# Fitting a helical minibinder to an RNase H domain

A phenylalanine sits on a β-strand of the target, an RNase H type-1 domain-containing protein from the Patescibacteria group. It has a glutamate on one side and an isoleucine, a glycine and a tyrosine on the other. This stretch, a neighbouring helix and the C-terminal tail form much of the site for a 74-residue, three-helix binder.

Target sequence: MSKIRIFSDGAARGNPGPSAVGIVIETERGKRTYREFIGYATNNEAEYKALIFALQKVKLISGKAKSKKLSLDCFLDSELIVKQLNHKYKVLEENIQKYFLLLWNLSTDFKEVKYSHIPRSKNSEADRLANLALDEATRAQSRIF

Starting binder: QPKELSDEEVREQLRYFVAYAIRAYRRDGNPDRIQIYYDELKEFAKKHISSPAKRKEVLKLFLEAVAKLIKERQ

Computed backbone of the complex, before any changes:
């Protein structure tokens, strides 16, 4: 069974503010990277949306049948969110509860999904991608009306 | 508690949604990209704009701006 490593980061300019996500997906066949503007969010909301986006990408790339055989190792630099996802902390904020449930449902499409905390220095590519998407969005919006 | 945003702050965020909807649409030509950002703008409006009339205006402005920009790029 294939194991996939995911590095994700959500970034916001303000809390809340314009937000983006950066994703690195590593498989036996190589590495794929993604970045996308995700709207107006808090830092914690952006981190959750980064994970949702990553799992959706893996499902899209692999297809439904293959996804059921995949084990995902997700790495992020938010200790709070890792502890929430690993049932060490309660999830009390209503918007976060919504994203938690979305992740719960989405993770059932895979064989296994694990979440681990890593230092920010080991998540630098996902962080760079998220900030690049924010910079791109900021430049693009300045040219609208 | 989500913050009620000023008209200028809302206009700035509207520019972000329009800009990225267009970039995503041009990337693959899929109008579903526009729907995705419209739905995100709708959620933003529910959280940060208390007036139903202003919410409808923001959504209308998004659609008008996107339609204009798609037409200009064809």
């Amino acid at each position: 069974m294939s194991k996939i490593r995911i590095f994700s980061d959500g970034a916001a300019r303000g809390n809340p503010g314009p937000s983006a996500v950066g994703i690195v997906i590593e498989t036996e066949r190589g590495k794929r990277t993604y970045r996308e503007f995700i709207g107006y969010a808090t830092n914690n909301e952006a981190e959750y949306k980064a994970l949702i986006f990553a799992l959706q990408k893996v499902k899209l790339i692999s297809g439904k049948a293959k996804s059921k055989k995949l084990s995902l190792d997700c790495f992020l630099d938010s200790e709070l969110i890792v502890k929430q996802l690993n049932h060490k902390y309660k999830v009390l904020e209503e918007n976060i509860q919504k994203y938690f449930l979305l992740l719960w449902n989405l993770s059932t499409d895979f064989k296994e999904v694990k979440y681990s905390h890593i230092p920010r220095s080991k998540n630098s590519e996902a962080d760079r991608l998220a900030n690049l998407a924010l910079d791109e969005a900021t430049r693009a919006q300045s040219r609208i009306f | 508690q989500p913050k009620e945003l000023s008209d200028e702050e809302v206009r700035e965020q509207l520019r972000y949604f329009v800009a990225y909807a267009i970039r995503a649409y041009r990337r693959d030509g899929n109008p579903d990209r526009i729907q995705i950002y419209y739905d995100e703008l709708k959620e933003f409006a529910k959280k940060h704009i208390s007036s139903p009339a202003k919410r409808k205006e923001v959504l209308k402005l998004f659609l008008e701006a996107v339609a204009k920009l798609i037409k200009e790029r064809q």

All structures and outcomes here, whether gains, losses or ties, are computational predictions rather than measurements. Each step is compared with the parent, the best design up to that point, and substitutions carry forward only when the variant replaces it. All substitutions are in the binder.

## Helix 1 across the target's strand and helix

Step 1 is Arg11Ile + Tyr16Phe + Tyr20Phe. Arg11 grazes target Phe145. Tyr16 lies against target Pro18, Phe37, Ala137, Thr138 and Gln141 and hydrogen bonds to Thr138, while Tyr20 meets target Glu36, Phe37 and Ala137. The variant ranks far lower, and the model cannot place it reliably. Both rings lose their hydroxyls, but the cost cannot be separated from that of changing Arg11.

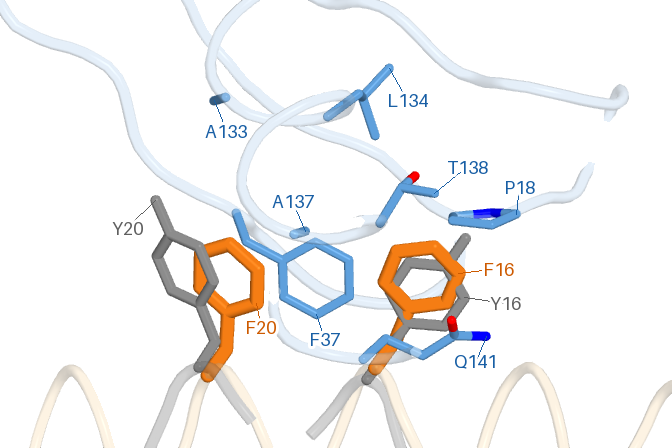
Tyr16Phe and Tyr20Phe near target Pro18, Phe37, Ala137 and Thr138, with old side chains gray, new ones orange and target residues blue. Each close-up shows one of several predicted models, with close polar atoms joined by dashes; the text follows the consensus of the predictions, so the two can differ.

Step 2 makes Arg11Ser + Phe17Asn + Lys47Asn. Besides Arg11's light touch on the tail, Phe17 covers target Gly39, and Lys47 in helix 2 forms a salt bridge with target Glu45 while lying near target Lys98. This design is predicted to bind far worse. No dependable arrangement emerges, and the missing ring, the missing charges or both could be responsible.

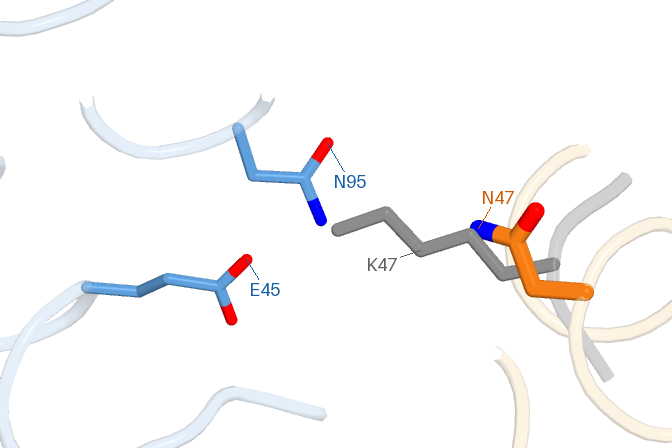
Lys47Asn beside target Glu45 and Asn95.

Step 3, Tyr16Leu + Arg23Ala, replaces the ring between target Pro18 and Thr138 and the arginine paired with target Glu136. It ranks lower. Leu16 still reaches target Pro18, Ala137 and Gln141, but loses Phe37 and Thr138, and Ala23 only brushes target Ala140. Binder Arg15 loses its hydrogen bond to target Gln141, and scattered new nonpolar contacts apparently fail to compensate.

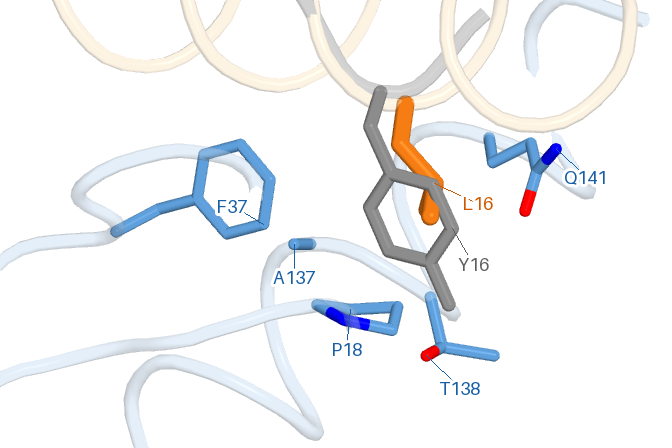
Tyr16Leu among target Pro18, Phe37, Ala137, Thr138 and Gln141.

Step 4 takes Tyr16Leu alone, removing the same ring and its hydrogen bond to target Thr138. The result is expected to be a far weaker binder, and its position on the target is uncertain. In this parent, leucine seems too short to replace the tyrosine. Why it costs less alongside Arg23Ala is unexplained.

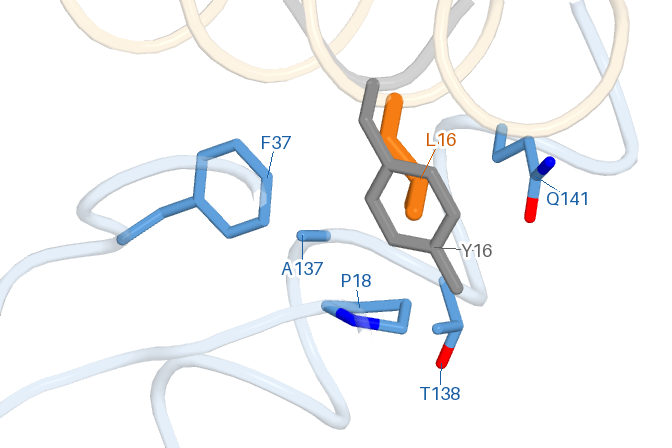
Tyr16Leu with target Pro18, Phe37 and Thr138 around it.

## Target Glu36 and Tyr40

Step 5 is Ile36Arg, at a helix 2 position with no lasting hold on the target. The ranking is essentially unchanged, so the parent stays. Arg36 lies along target Glu36 and forms a salt bridge with it. Binder Arg27 and Tyr37 already engage that glutamate in the parent, so another partner may add little.

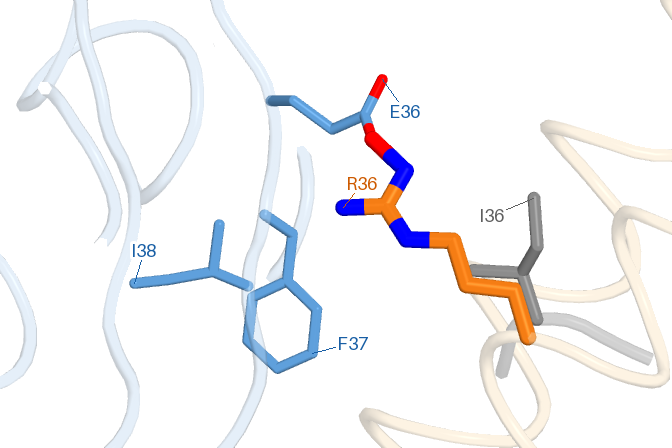
Ile36Arg near target Glu36, Phe37 and Ile38.

Step 6 combines Leu5Val + Arg27Met + Phe44Met. Leu5, in the N-terminal loop, and Phe44, in helix 2, both rest against target Tyr40, and Arg27 pairs with target Glu36. The combination is predicted to weaken binding. With no trustworthy model of the complex, the loss could lie in reduced cover for the tyrosine, the missing charge, or both.

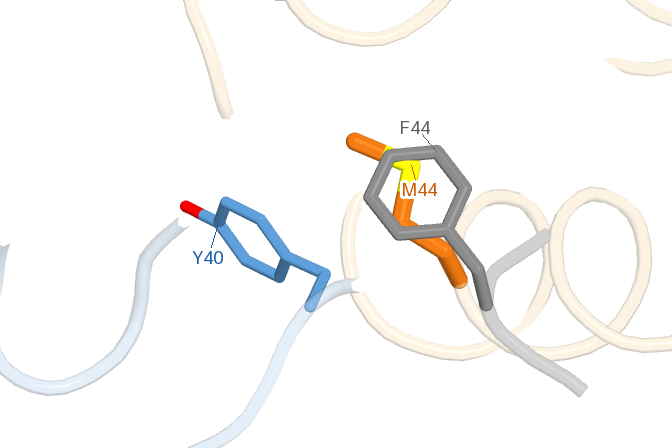
Phe44Met next to target Tyr40.

Step 7, Leu5Phe, changes only the loop leucine touching target Tyr40. It ranks worse, and the binder's placement is again uncertain. Since the valine variant also lost ground, leucine may be the best-fitting size here, although valine came with other changes.

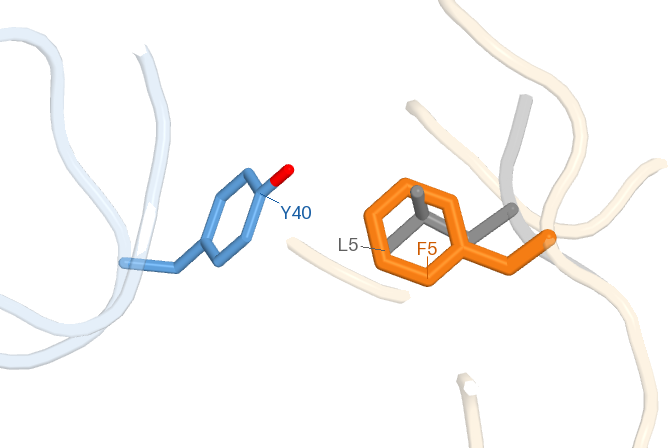
Leu5Phe next to target Tyr40.

## Helix 1 from target Pro18 to the tail

Step 8 is Tyr16His, at the ring that spans target Pro18, Phe37 and Thr138. The variant is predicted to bind far worse and finds no convincing position. Histidine is smaller and more polar than tyrosine, and probably covers this largely nonpolar patch poorly.

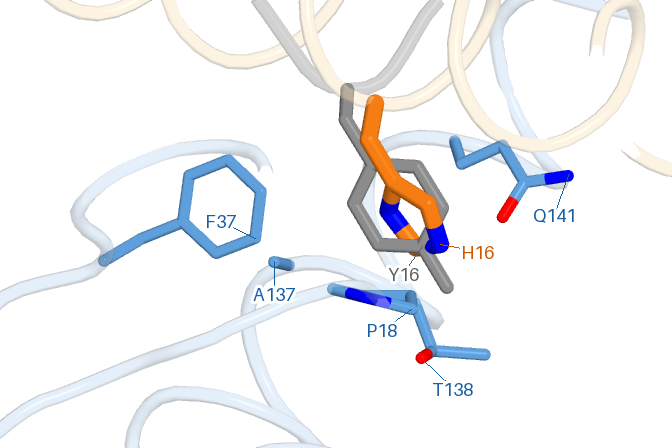
Tyr16His among target Pro18, Phe37, Ala137, Thr138 and Gln141.

Step 9 makes Arg11His + Tyr16Phe + Phe44Leu, at residues facing target Phe145, the Pro18 patch and Tyr40, respectively. It ranks lower. His11 has no persistent contact, Leu44 still meets target Tyr40, and Phe16 keeps the tyrosine's neighbours but cannot hydrogen bond to target Thr138. That bond may matter in this parent, though the other substitutions could equally contribute.

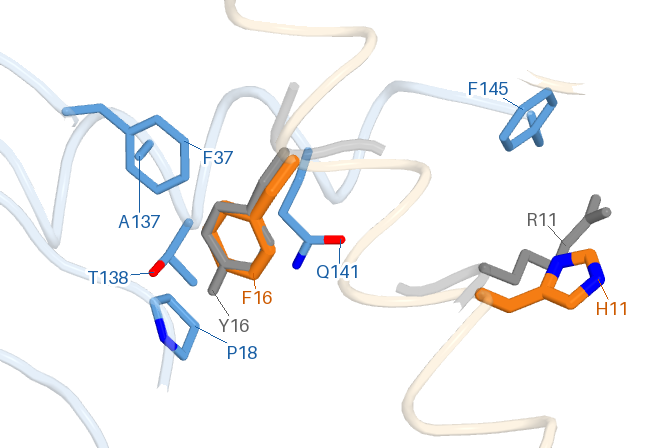
Tyr16Phe and Arg11His near target Pro18, Phe37, Thr138 and Phe145.

Step 10, Gln13Met, replaces a glutamine lying against target Pro18 and Tyr40. A weaker binder is expected. Met13 keeps both neighbours and adds target Phe37 and Gly39, and binder Tyr20 and Arg23 gain polar contacts. However, binder Arg15 loses its hydrogen bond to target Gln141, and both it and Ala19 leave target Ile144. The extra local contact may come at the price of a shifted helix.

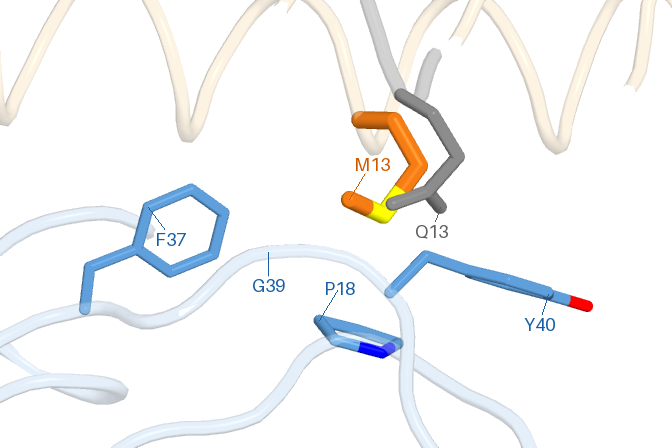
Gln13Met among target Pro18, Phe37, Gly39 and Tyr40.

Step 11 is Arg11Gln + Arg15Met + Phe44Tyr. Arg11 skims target Phe145, Arg15 hydrogen bonds to target Gln141 and lies along Ile144 and Phe145, and Phe44 touches target Tyr40. The design ranks far worse, with no reliable binding geometry. Methionine cannot reproduce arginine's polar contact, but no single substitution can be blamed.

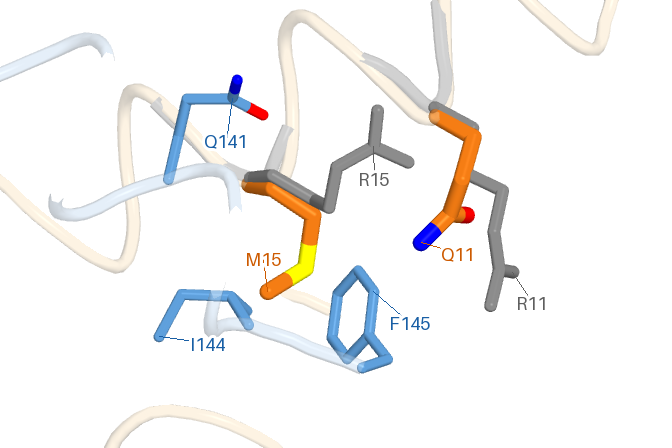
Arg15Met and Arg11Gln near target Gln141, Ile144 and Phe145, with the variant laid onto the earlier design's pose.

## Helix 2 and the loop beyond helix 3

Step 12 brings Asp32Gly + Ile36Arg + Tyr37Gln. Asp32 and Ile36 make no consistent contact, while Tyr37 hydrogen bonds to target Glu36 and the backbone of target Phe37. The variant is predicted to bind better and becomes the parent.

Gln37 keeps both bonds and also rests against target Phe37. Arg36 lies along target Glu36, near the like charge of target Lys57, and Gly32 stays clear of the target. Helix 1 adjusts: Phe17 reaches target Phe37 and Tyr20 bonds to the backbone of target Arg35, while Arg15 and Tyr16 lose their bonds to target Gln141 and Thr138. The smaller glutamine may let the binder settle against the strand. Ile36Arg was neutral alone, so the gain probably needs at least one of its companions.

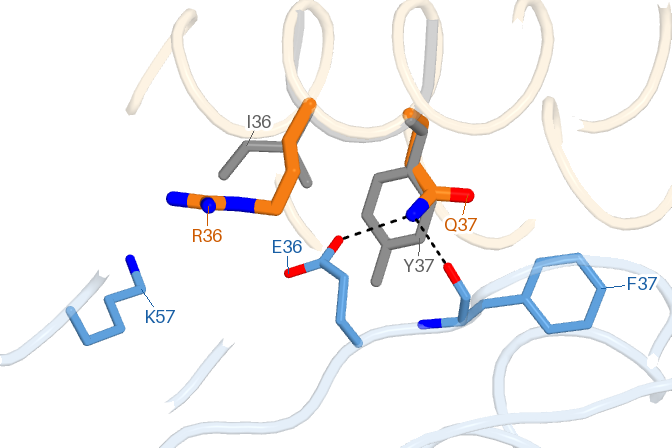
Tyr37Gln and Ile36Arg near target Glu36, Phe37 and Lys57, with the old binder laid onto the new pose.

Step 13, Glu40Tyr, replaces a glutamate that touches target Ile38 and forms a salt bridge with target Lys49. It ranks higher and is carried forward. Binder Tyr40 keeps the Ile38 contact and gives up the salt bridge. The contacts alone do not explain the gain, but an aromatic ring plausibly suits the isoleucine better than a carboxylate does.

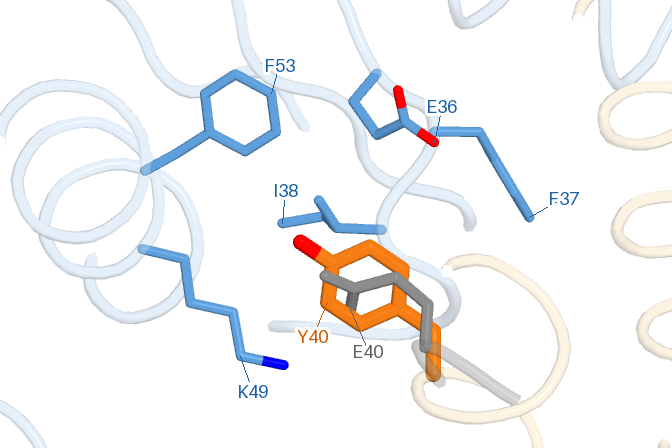
Glu40Tyr near target Glu36, Phe37, Ile38, Lys49 and Phe53.

Step 14 is Arg73Phe, at a C-terminal loop residue with no regular target partner. Predicted binding is about the same, and the parent is retained. Phe73 finds no partner either, which fits a position outside the interface.

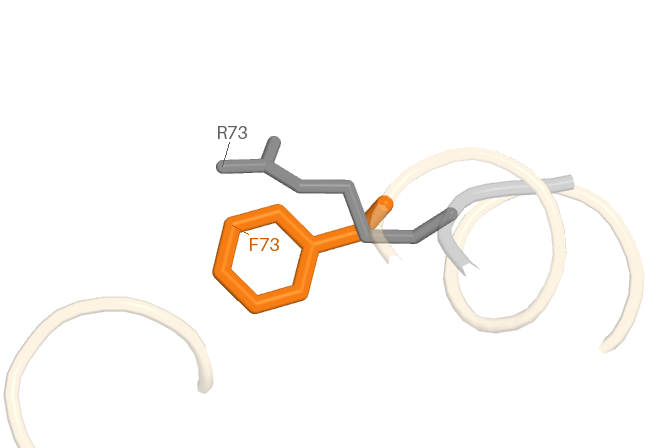
Arg73Phe, with no target residue close enough to be drawn.

## Around target Glu36 and Phe37

Step 15 makes Tyr20His + Arg27Lys. Tyr20 now bonds to the backbone of target Arg35 and touches target Glu36, Phe37, Ala133, Glu136 and Ala137. Arg27 pairs with target Glu136 and sits near target Arg35. The variant is expected to be a far weaker binder, and the complex cannot be modelled with confidence. Lysine keeps the charge, which points toward the loss of tyrosine's reach and hydroxyl. That would fit step 1, but neither step isolates position 20.

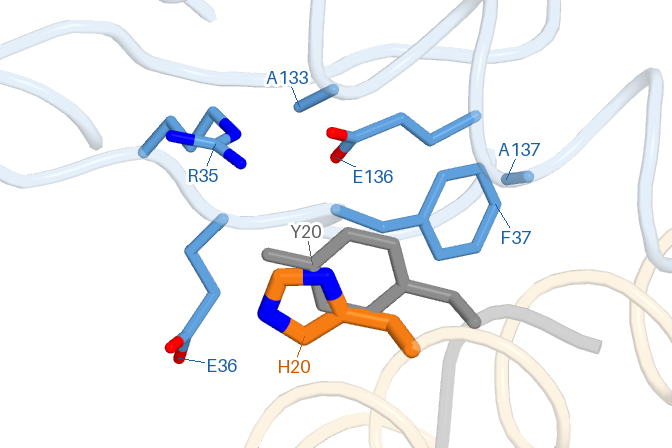
Tyr20His among target Arg35, Glu36, Phe37, Ala133, Glu136 and Ala137.

Step 16 is Phe17His + Arg33Val. Phe17 lies against target Phe37 and Gly39, and Arg33 forms a salt bridge with target Glu36. The pair is predicted to strengthen binding and gives the new parent.

His17 retains target Phe37, while Val33 only grazes target Glu36. Binder Gln13 gains a hydrogen bond to the backbone of target Gly39, and binder Tyr40 takes up a bond to target Glu36 as Gln37 gives one up. A smaller ring may make room for Gln13, or removing Arg33 may relieve crowding around the glutamate. The two effects cannot be separated.

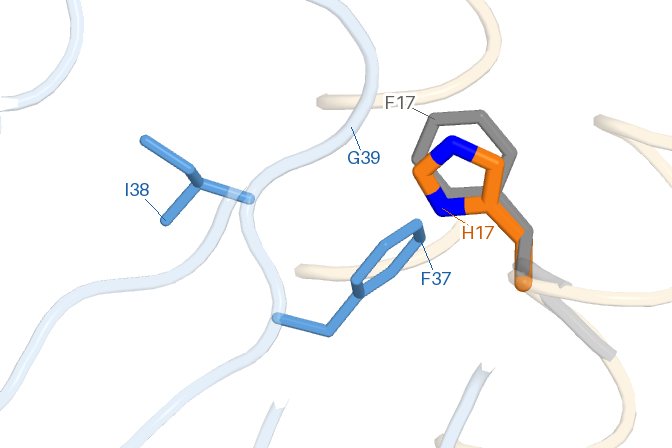
Phe17His beside target Phe37, Ile38 and Gly39.

Step 17, Arg36His, alters a residue that now forms a salt bridge with target Glu36 while remaining near target Lys57. It ranks lower. His36 still touches and hydrogen bonds to the glutamate, but the charge pair is gone, as is the bond from binder Gln13 to target Gly39. Helix 1 gains contacts with the target's tail, apparently without making up the difference. Arginine may matter more here than in step 5 because Arg33 is no longer present.

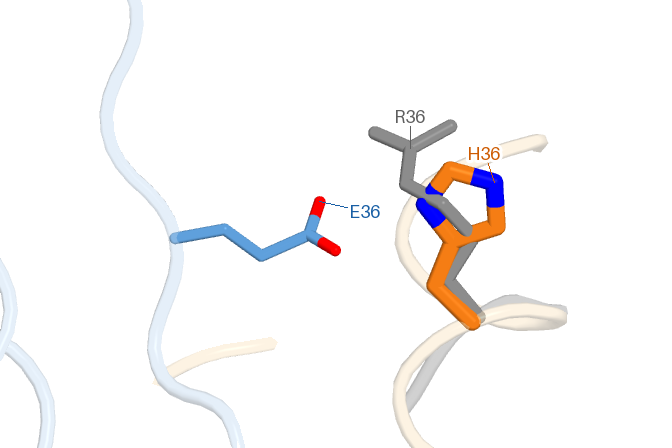
Arg36His beside target Glu36.

Step 18 combines Gln13Met + Tyr16Leu. Gln13 bonds to the backbone of target Gly39 and touches target Tyr40, and Tyr16 covers target Pro18, Phe37, Ala137 and Thr138. The variant ranks level with the parent and is not adopted. Met13 trades the bond for contact with target Phe37, Gly39 and Tyr40, while Leu16 keeps all its predecessor's neighbours except Ala137. Each substitution alone lowered the starting design's ranking. They may offset each other here, or the remodelled interface may depend less on Tyr16.

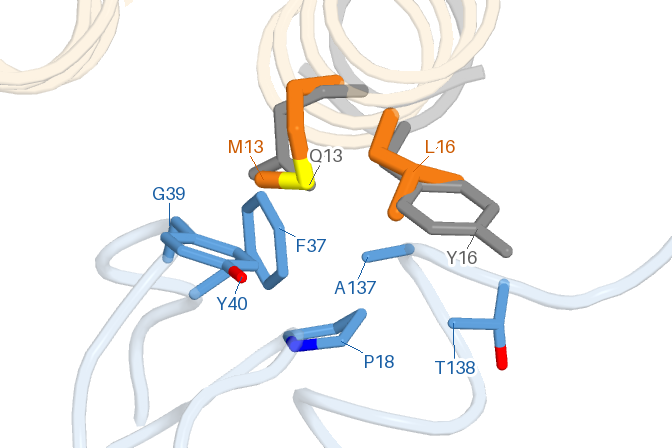
Tyr16Leu and Gln13Met near target Pro18, Phe37, Gly39, Tyr40 and Thr138.

## The assembled interface

The best design comes from step 16 and carries Phe17His + Asp32Gly + Arg33Val + Ile36Arg + Tyr37Gln + Glu40Tyr. It ranks far higher than the start, and its interface is predicted with confidence.

Final binder: QPKELSDEEVREQLRYHVAYAIRAYRRDGNPGVIQRQYDYLKEFAKKHISSPAKRKEVLKLFLEAVAKLIKERQ

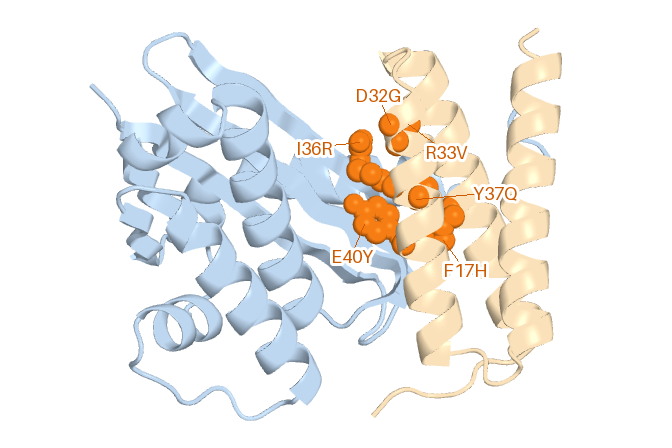
The whole final complex, with the target pale blue, the binder pale orange and side chains that differ from the start as orange spheres.

## What the target wants

The predictions favor a binder built around the target strand from Arg35 to Tyr40. Target Phe37 is surrounded by rings at binder positions 16, 17, 20 and 40. Tyrosine is the best-supported choice at 16 and 20, histidine is accommodated at 17, and tyrosine outranks glutamate at 40, over target Ile38. Binder Gln13, Tyr20 and Gln37 supply hydrogen bonds to the strand's backbone.

Target Tyr40 is covered by binder Leu5, Phe44 and His48, with leucine preferred to phenylalanine at 5. Charges complete the modelled interface: binder Arg36 pairs with target Glu36, Arg27 with Glu136, Glu43 with Lys49 and Lys47 with Glu45. Contacts with the target's tail look more negotiable, since they pass from binder Arg15 and its neighbours to Arg26 and Leu69.

The predictions argue against shrinking Tyr16 on its own, putting histidine at 16 or 36, or risking the hydroxyl of Tyr20, although that residue was only changed in combination. They also discourage adding contacts for their own sake: an extra salt bridge can be neutral, and designs that give one up can rank higher.